Scientist: The target is the bacterial dipeptidyl-peptidase SH3 domain-containing protein from Sphingomonas: MIPTGGRPSGSSPTPIAEAPAGGFPLAGPSTHPDPRTHAYRQDLADIALAGTVIASHYAEPLQCHVARAAALKAGPSAESETLAELEPGASIRILDRSRGWVWGYAGGLVGYVSAAAVGA

The starting nanobody, numbered sequentially, is: QVQLQESGGGLEQAGDSLRLSCAASGLTSSLKAAGWFRQAPGKEREFVAYIGLRDGSTYYTNSVKGRFTISRDNAKNTVYLQMNSLKPEDTAVYYCARSLYKIKPDIIPGYEYWGQGTQVTVSS

The predicted pose of the binder on its target:
């Protein structure tokens, strides 16, 4: 079900801004991609998902590698769950670097890696 | 570039033993972990066992601890699941999986490569 209230429906080149109310409360689309494997969050998503998810901005993932052993974390915190251990030279694809963390893909998983371990 | 082939499934009686094999071919030198998963009819795929391919570390789901053993033969690029004291509840299609990373053992999307599965049926 689409929200009422005059929001445009239909495709646009810019994603419709995420409604402040979280805007689509019905049985959520069963087609929402799994965020553990598809890089999207409210502010930023993989450009490949631009027809699938709504985010404020989209980016093309940048190919990188880790320079030293690091953990892939579920959140931007050393205390968050560790999803994988990355050896030096492991390939990653990043969408964002801020506040000491990079965010993107390692293999098939989405997560955070300490920025100090990437190309530093 | 990695292909996995399970073998060794079959029909067994409760209390019997069975050994599953999972041979990997292709560009296998980058693999860091292997897992076995199973899926019973009408149920979701569930974690069974994990082995780190470099350090030999193992983890098991609680329902198989003490009965199942995962092992590896790196020279043959093969991982095994020895299943002892089989129960009817072990009936499922068993899938082997491999990852390029030392992942948390039960994270299904962390496994990049999967076999097509082998049926294990345990009658009471």
């Amino acid at each position: 079900m689409i929200p009422t209230g005059g929001r445009p429906s239909g495709s646009s080149p810019t994603p419709i801004a995420e409604a402040p109310a979280g805007g689509f409360p019905l049985a959520g689309p069963s087609t929402h991609p799994d965020p553990r494997t598809h890089a999207y969050r409210q502010d930023l998503a993989d450009i490949a998902l631009a027809g699938t998810v709504i985010a404020s901005h989209y980016a093309e993932p940048l190919q990188c590698h880790v320079a030293r052993a690091a953990a892939l974390k579920a959140g931007p915190s050393a205390e968050s769950e560790t999803l994988a251990e990355l050896e030096p030279g492991a390939s990653i694809r990043i969408l964002d670097r801020s506040r000491g963390w990079v965010w993107g893909y390692a293999g098939g998983l989405v997560g955070y890696v300490s920025a100090a371990a990437v190309g530093a | 570039q990695v292909q996995l082939q399970e073998s060794g499934g079959g029909l067994e009686q409760a209390g019997d033993s069975l050994r599953l094999s999972c041979a990997a071919s292709g560009l296998t030198s980058s693999l860091k972990a292997a897992g076995w998963f199973r899926q019973a009819p009408g149920k979701e795929r569930e974690f069974v066992a994990y082995i780190g391919l470099r350090d030999g570390s193992t983890y098991y789901t609680n329902s198989v601890k003490g009965r199942f053993t995962i092992s590896r033969d790196n020279a043959k690029n093969t991982v095994y699941l020895q299943m002892n004291s089989l129960k009817p509840e072990d009936t499922a299609v068993y899938y082997c999986a491999r990852s390029l990373y030392k992942i948390k053992p039960d994270i299904i999307p962390g496994y990049e490569y999967w076999g097509q599965g082998t049926q294990v049926t345990v009658s009471s």

Colleague: The structures and binding effects here may be plausible, but they are computed, not measured.

Scientist: What about Y to I at position 101 with I to L at 107, both in CDR3? Y101 contacts target L86, A106 and G107 and makes backbone hydrogen bonds to S91 and G107; I107 meets target L83 and L109.

Colleague: The calculation favors this design, making it the current lead. I101 loses the hydrogen bonds but adds target A84, L107 keeps both leucines, and binder E112 gains a hydrogen bond to target G108. Aliphatic side chains probably suit this nonpolar patch.

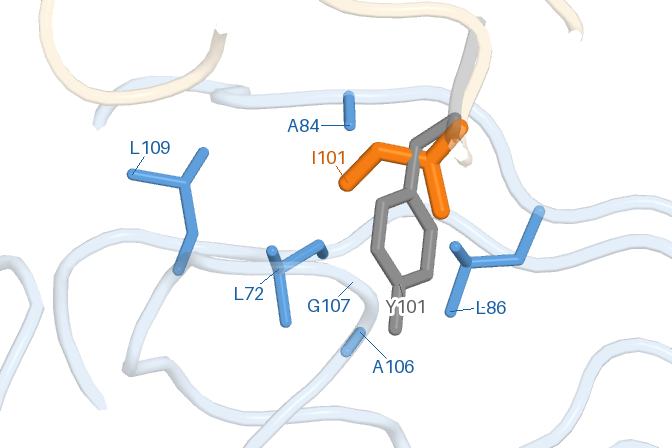
Y to I at position 101 near target A84, L86 and A106, with the old side chain gray, the new orange and the target blue. In every panel, a dashed line is a polar contact in that particular model; some don't hold up in repeat predictions, and the text doesn't count them.

Scientist: And P to G at position 109 with G to A at 110? Binder P109 rests against target R36; G110 grazes target L109.

Colleague: Strongly disfavored, with no reliable placement. Both substitutions alter backbone flexibility, which may disturb CDR3.

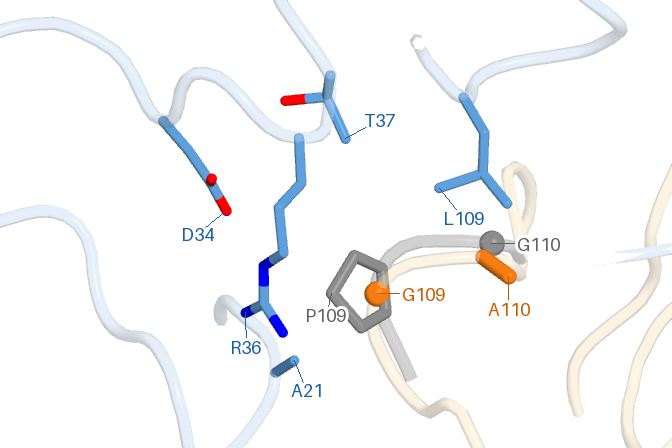
P to G at position 109 and G to A at 110, overlaid on the earlier pose near target R36 and L109.

Scientist: Suppose G to S at position 110 accompanies E to V at 112, where glutamate contacts target G107 and hydrogen-bonds to G108's backbone.

Colleague: A much poorer predicted binder, whose position is uncertain. Valine's side chain cannot make that bond, and serine may strain the loop.

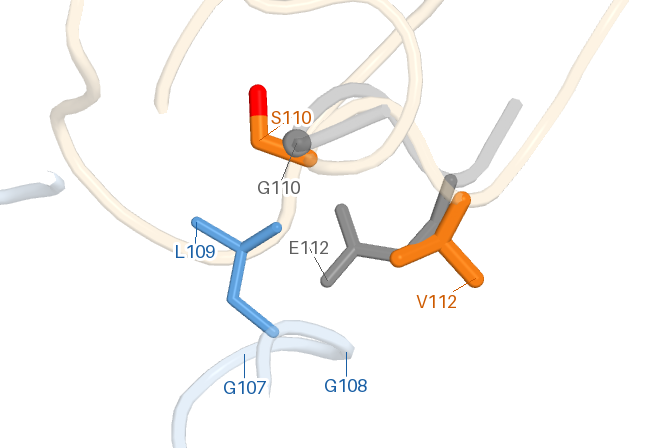
G to S at position 110 and E to V at 112, near target G107, G108 and L109.

Scientist: What of G to R at position 52, in CDR2, and K to L at 102? G52 has no steady contact; K102 lies against target E85, pairing backbone to backbone.

Colleague: The modelled interaction gets stronger, and this becomes the current lead. R52 forms a salt bridge with target E85, as binder K32 now does with E87. L102 keeps the backbone bond and also reaches E87. Added charge pairing may help, though neither substitution is isolated.

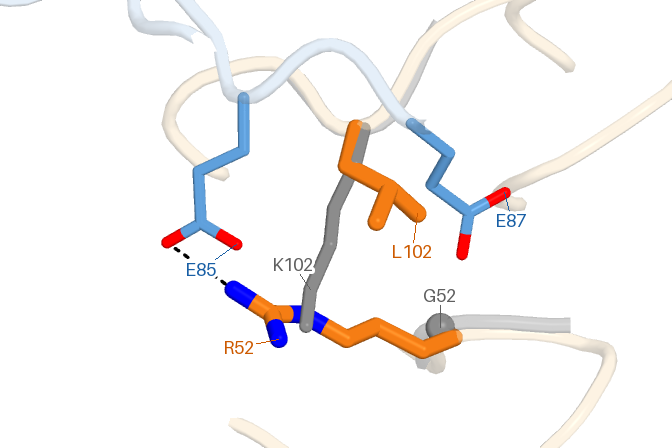
G to R at position 52 and K to L at 102, near target E85 and E87.

Scientist: Take K to S at position 104 with G to Y at 110. K104 has a salt bridge to target E81 and a backbone bond to L83.

Colleague: That is predicted to be very harmful, and no dependable complex emerges. Serine cannot supply the charge, and tyrosine may crowd the loop.

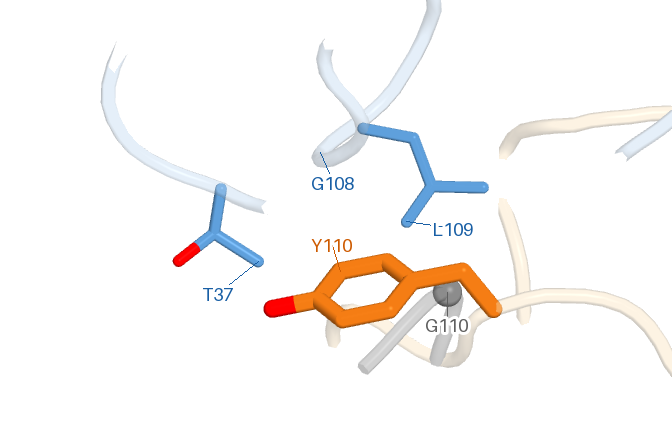
G to Y at position 110, overlaid on the earlier pose near target T37, G108 and L109.

Scientist: How about K to R at position 104, facing target E81, with P to G at 109, facing R36?

Colleague: It is predicted to bind more weakly. R104 retains the salt bridge and backbone bond, but G109 leaves R36 and binder L107 loses target L109. Without proline, the loop may loosen.

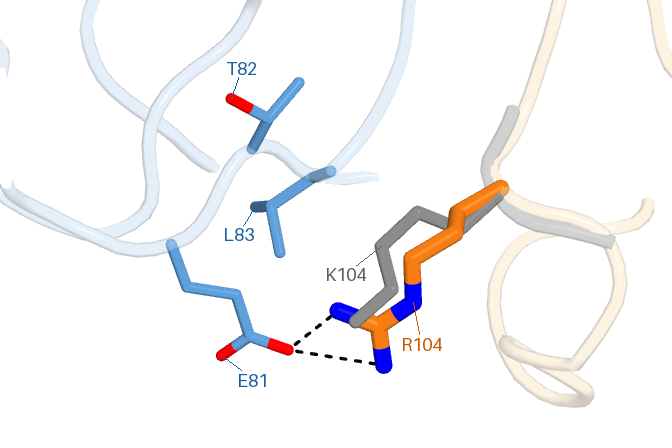
K to R at position 104, with the old binder overlaid, near target E81, T82 and L83.

Scientist: And R to Q at position 54 with I to V at 101? R54 bridges to target E87; I101 contacts A84, L86, A106 and G107.

Colleague: The calculation disfavors them. Neutral Q54 only brushes E87, and the shorter V101 loses target A106 and G107. Either loss could be responsible.

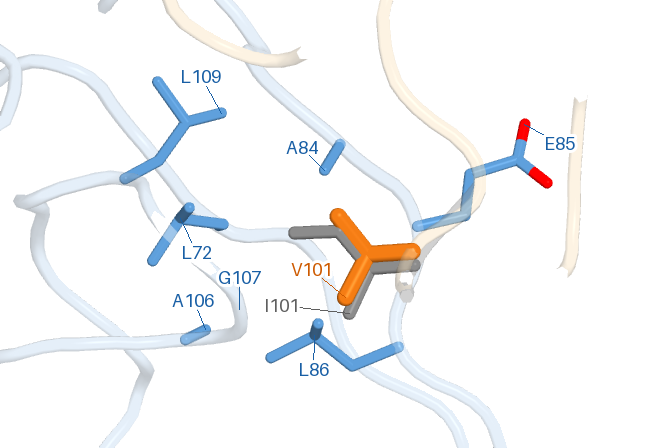
I to V at position 101, near target A84, L86, A106 and G107.

Scientist: Consider S to A at position 99 and I to P at 103. S99 has no consistent contact; I103 skims target L83, A84 and L109.

Colleague: This is a better predicted binder and becomes the current lead. A99 and P103 contribute little contact, though binder K104 gains target T82. That hardly explains the result; proline may steady the loop.

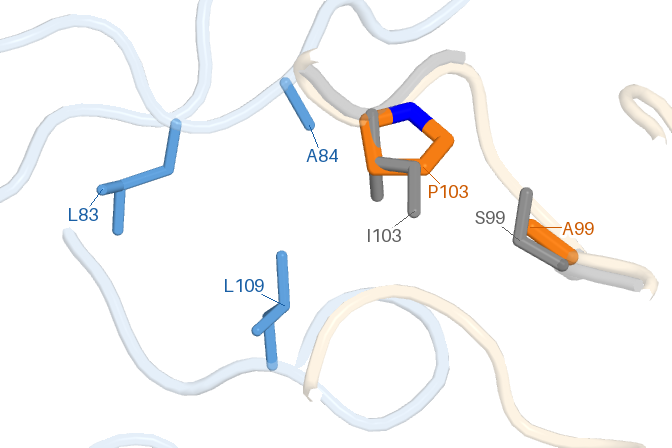
S to A at position 99 and I to P at 103, near target L83, A84 and L109.

Scientist: What about P to W at position 109, against target R36, and G to N at 110, beside target L109?

Colleague: The modelled interaction gets much weaker, without a trustworthy arrangement. Added bulk or an altered backbone could be the cause.

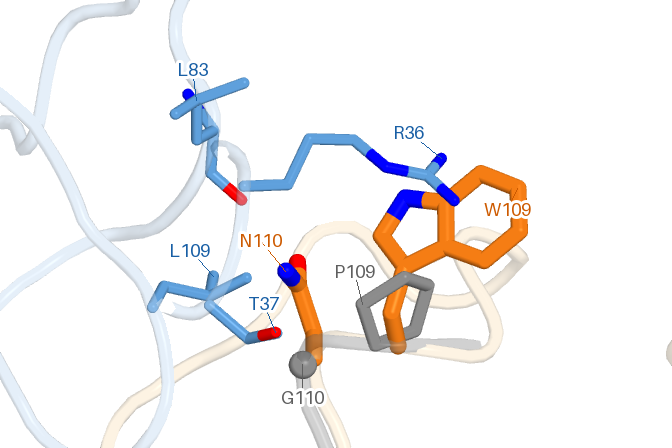
P to W at position 109 and G to N at 110, overlaid on the earlier pose near target R36 and L109.

Scientist: Suppose I to V at position 101, on the target's nonpolar patch, joins P to F at 103, which grazes L83 and A84.

Colleague: Heavily disfavored; the binder finds no convincing position. V101 allowed one before, so losing proline or adding the ring may compound the problem.

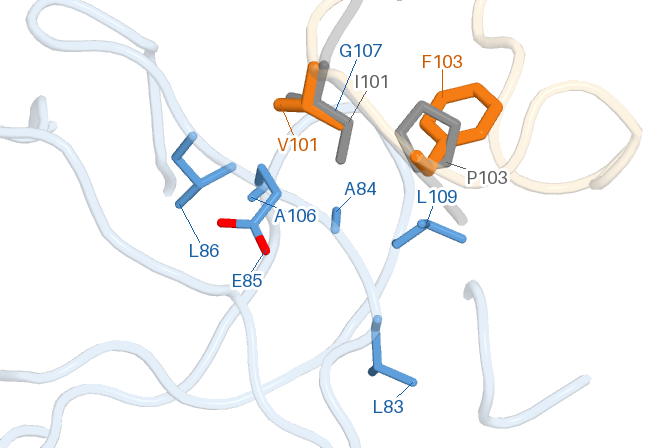
I to V at position 101 and P to F at 103, near target L83, A84 and L86.

Scientist: And L to H at position 102, against target E85 and E87, with G to L at 110, beside target L109?

Colleague: It is predicted to bind far more weakly. H102 adds a hydrogen bond to E87 and L110 contacts target L109, yet the binder loses contacts with target A106, T82 and R36. A side chain at 110 may shift the loop.

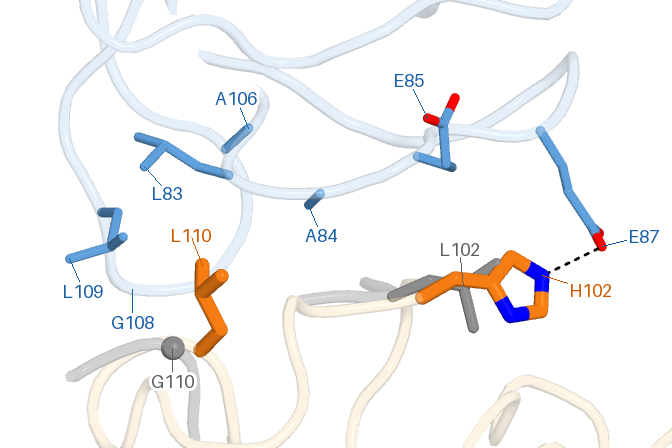
L to H at position 102 and G to L at 110, near target E85, E87 and L109.

Scientist: What of L to F at position 107 with G to F at 110? L107 meets target L83 and L109; G110 skims the latter.

Colleague: A far poorer predicted binder, with no settled binding mode. Two rings may overcrowd this surface.

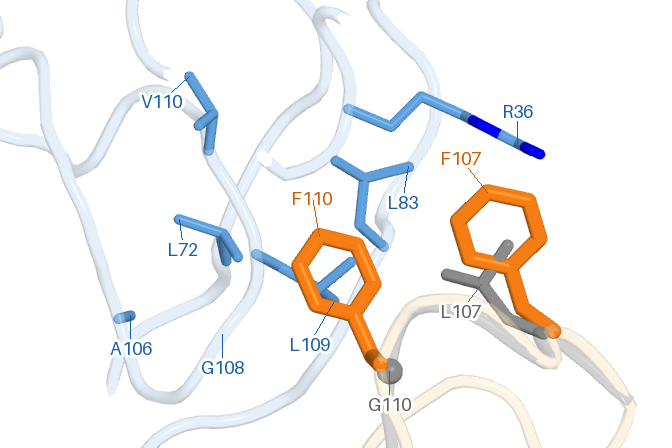
L to F at position 107 and G to F at 110, overlaid on the earlier pose near target L83 and L109.

Scientist: Take K to R at position 32, in CDR1, and P to A at 103. K32 bridges to target E87; P103 brushes L83 and A84.

Colleague: The pair is predicted to be harmful. R32 keeps the bridge, but binder K104 loses target E81, T82 and its backbone bond to L83. That fits the idea that P103 positions its neighbor.

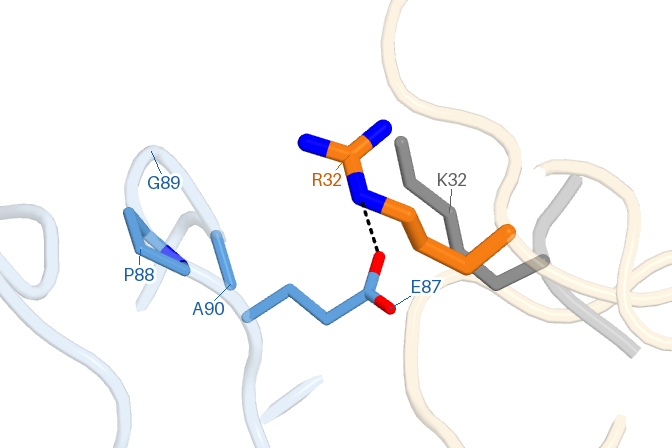
K to R at position 32, near target E87 and P88.

Scientist: How about I to Y at position 101, on the nonpolar patch, with G to T at 110, beside target L109?

Colleague: Strongly disfavored, and the placement is unreliable. The starting design accommodates Y101, so suspicion falls on T110.

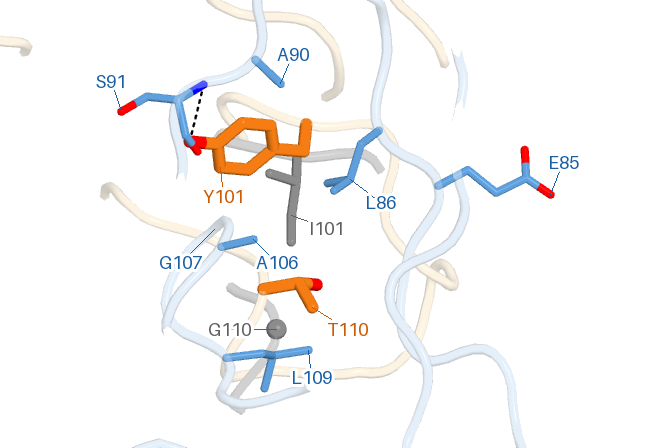
I to Y at position 101 and G to T at 110, near target L86, S91 and L109.

Scientist: And I to Y at position 101 with L to Y at 102, where the current lead contacts target A84 through E87?

Colleague: The modelled interaction gets weaker. Y101 regains its hydrogen bonds and reaches target A90 but loses A84; Y102 hydrogen-bonds to E87. The extra bonds may not repay the cost of burying polar groups.

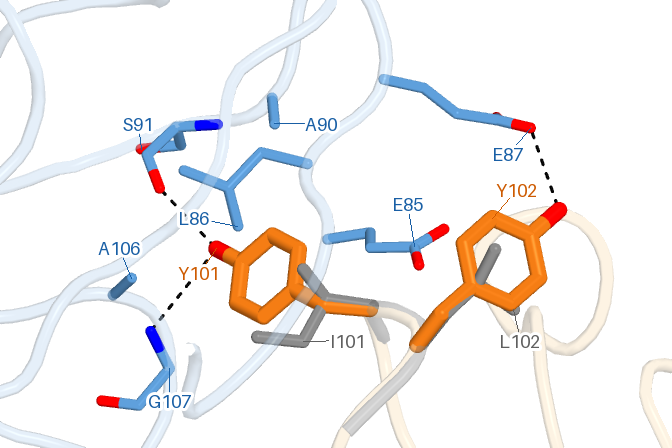
I to Y at position 101 and L to Y at 102, with the old binder overlaid, near target L86, E87 and S91.

Scientist: What about P to G at position 109, against target R36, and E to D at 112, against target G107 and G108?

Colleague: It is predicted to bind more weakly. G109 loses R36, while the shorter D112 keeps the hydrogen bond to G108 but loses the close packing. Both losses could contribute.

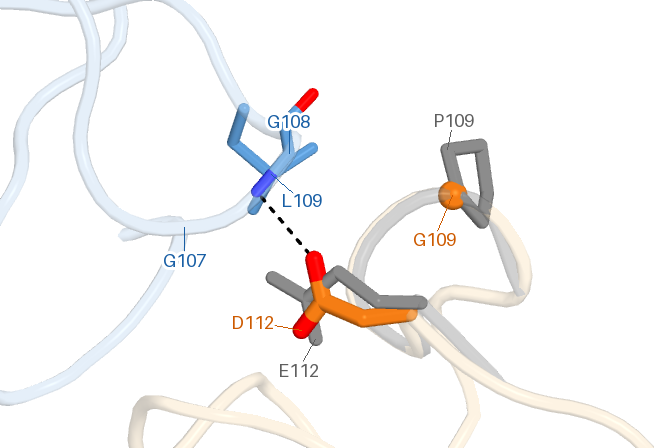
P to G at position 109 and E to D at 112, with the old binder overlaid, near target G107, G108 and L109.

Scientist: Which design is best overall?

Colleague: The current lead, carrying R52, A99, I101, L102, P103 and L107, is predicted to bind far more tightly than the start: QVQLQESGGGLEQAGDSLRLSCAASGLTSSLKAAGWFRQAPGKEREFVAYIRLRDGSTYYTNSVKGRFTISRDNAKNTVYLQMNSLKPEDTAVYYCARALILPKPDLIPGYEYWGQGTQVTVSS

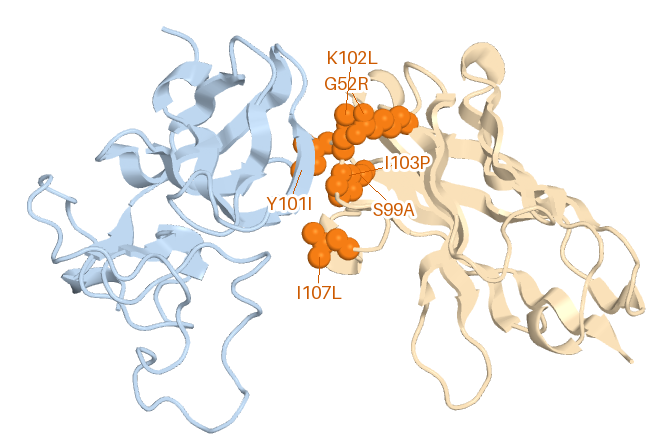
The final complex, with the target pale blue, the binder pale orange and the substituted side chains as orange spheres.

Scientist: What does this target want from a binder?

Colleague: The predictions favor aliphatic side chains on its nonpolar surface: I101 against target A84, L86, A106 and G107, and L107 against target L83 and L109. They favor positive charges at the acidic edge, with K32 and R54 facing target E87 and K104 facing E81. R52's bridge to E85 is less certain, being absent from the final contacts.

Binder L102 and K104 pair with the backbone of target E85 and L83, and E112 hydrogen-bonds to target G108. P103 and P109 probably hold the loop's shape, with P109 also meeting target R36.

The predictions argue against shortening I101 or trading aliphatic packing for extra hydrogen bonds. Above all, they favor keeping binder G110. Every design replacing it fares far worse, even with alanine, which suggests the loop needs glycine's backbone freedom or small size, although it is never changed alone.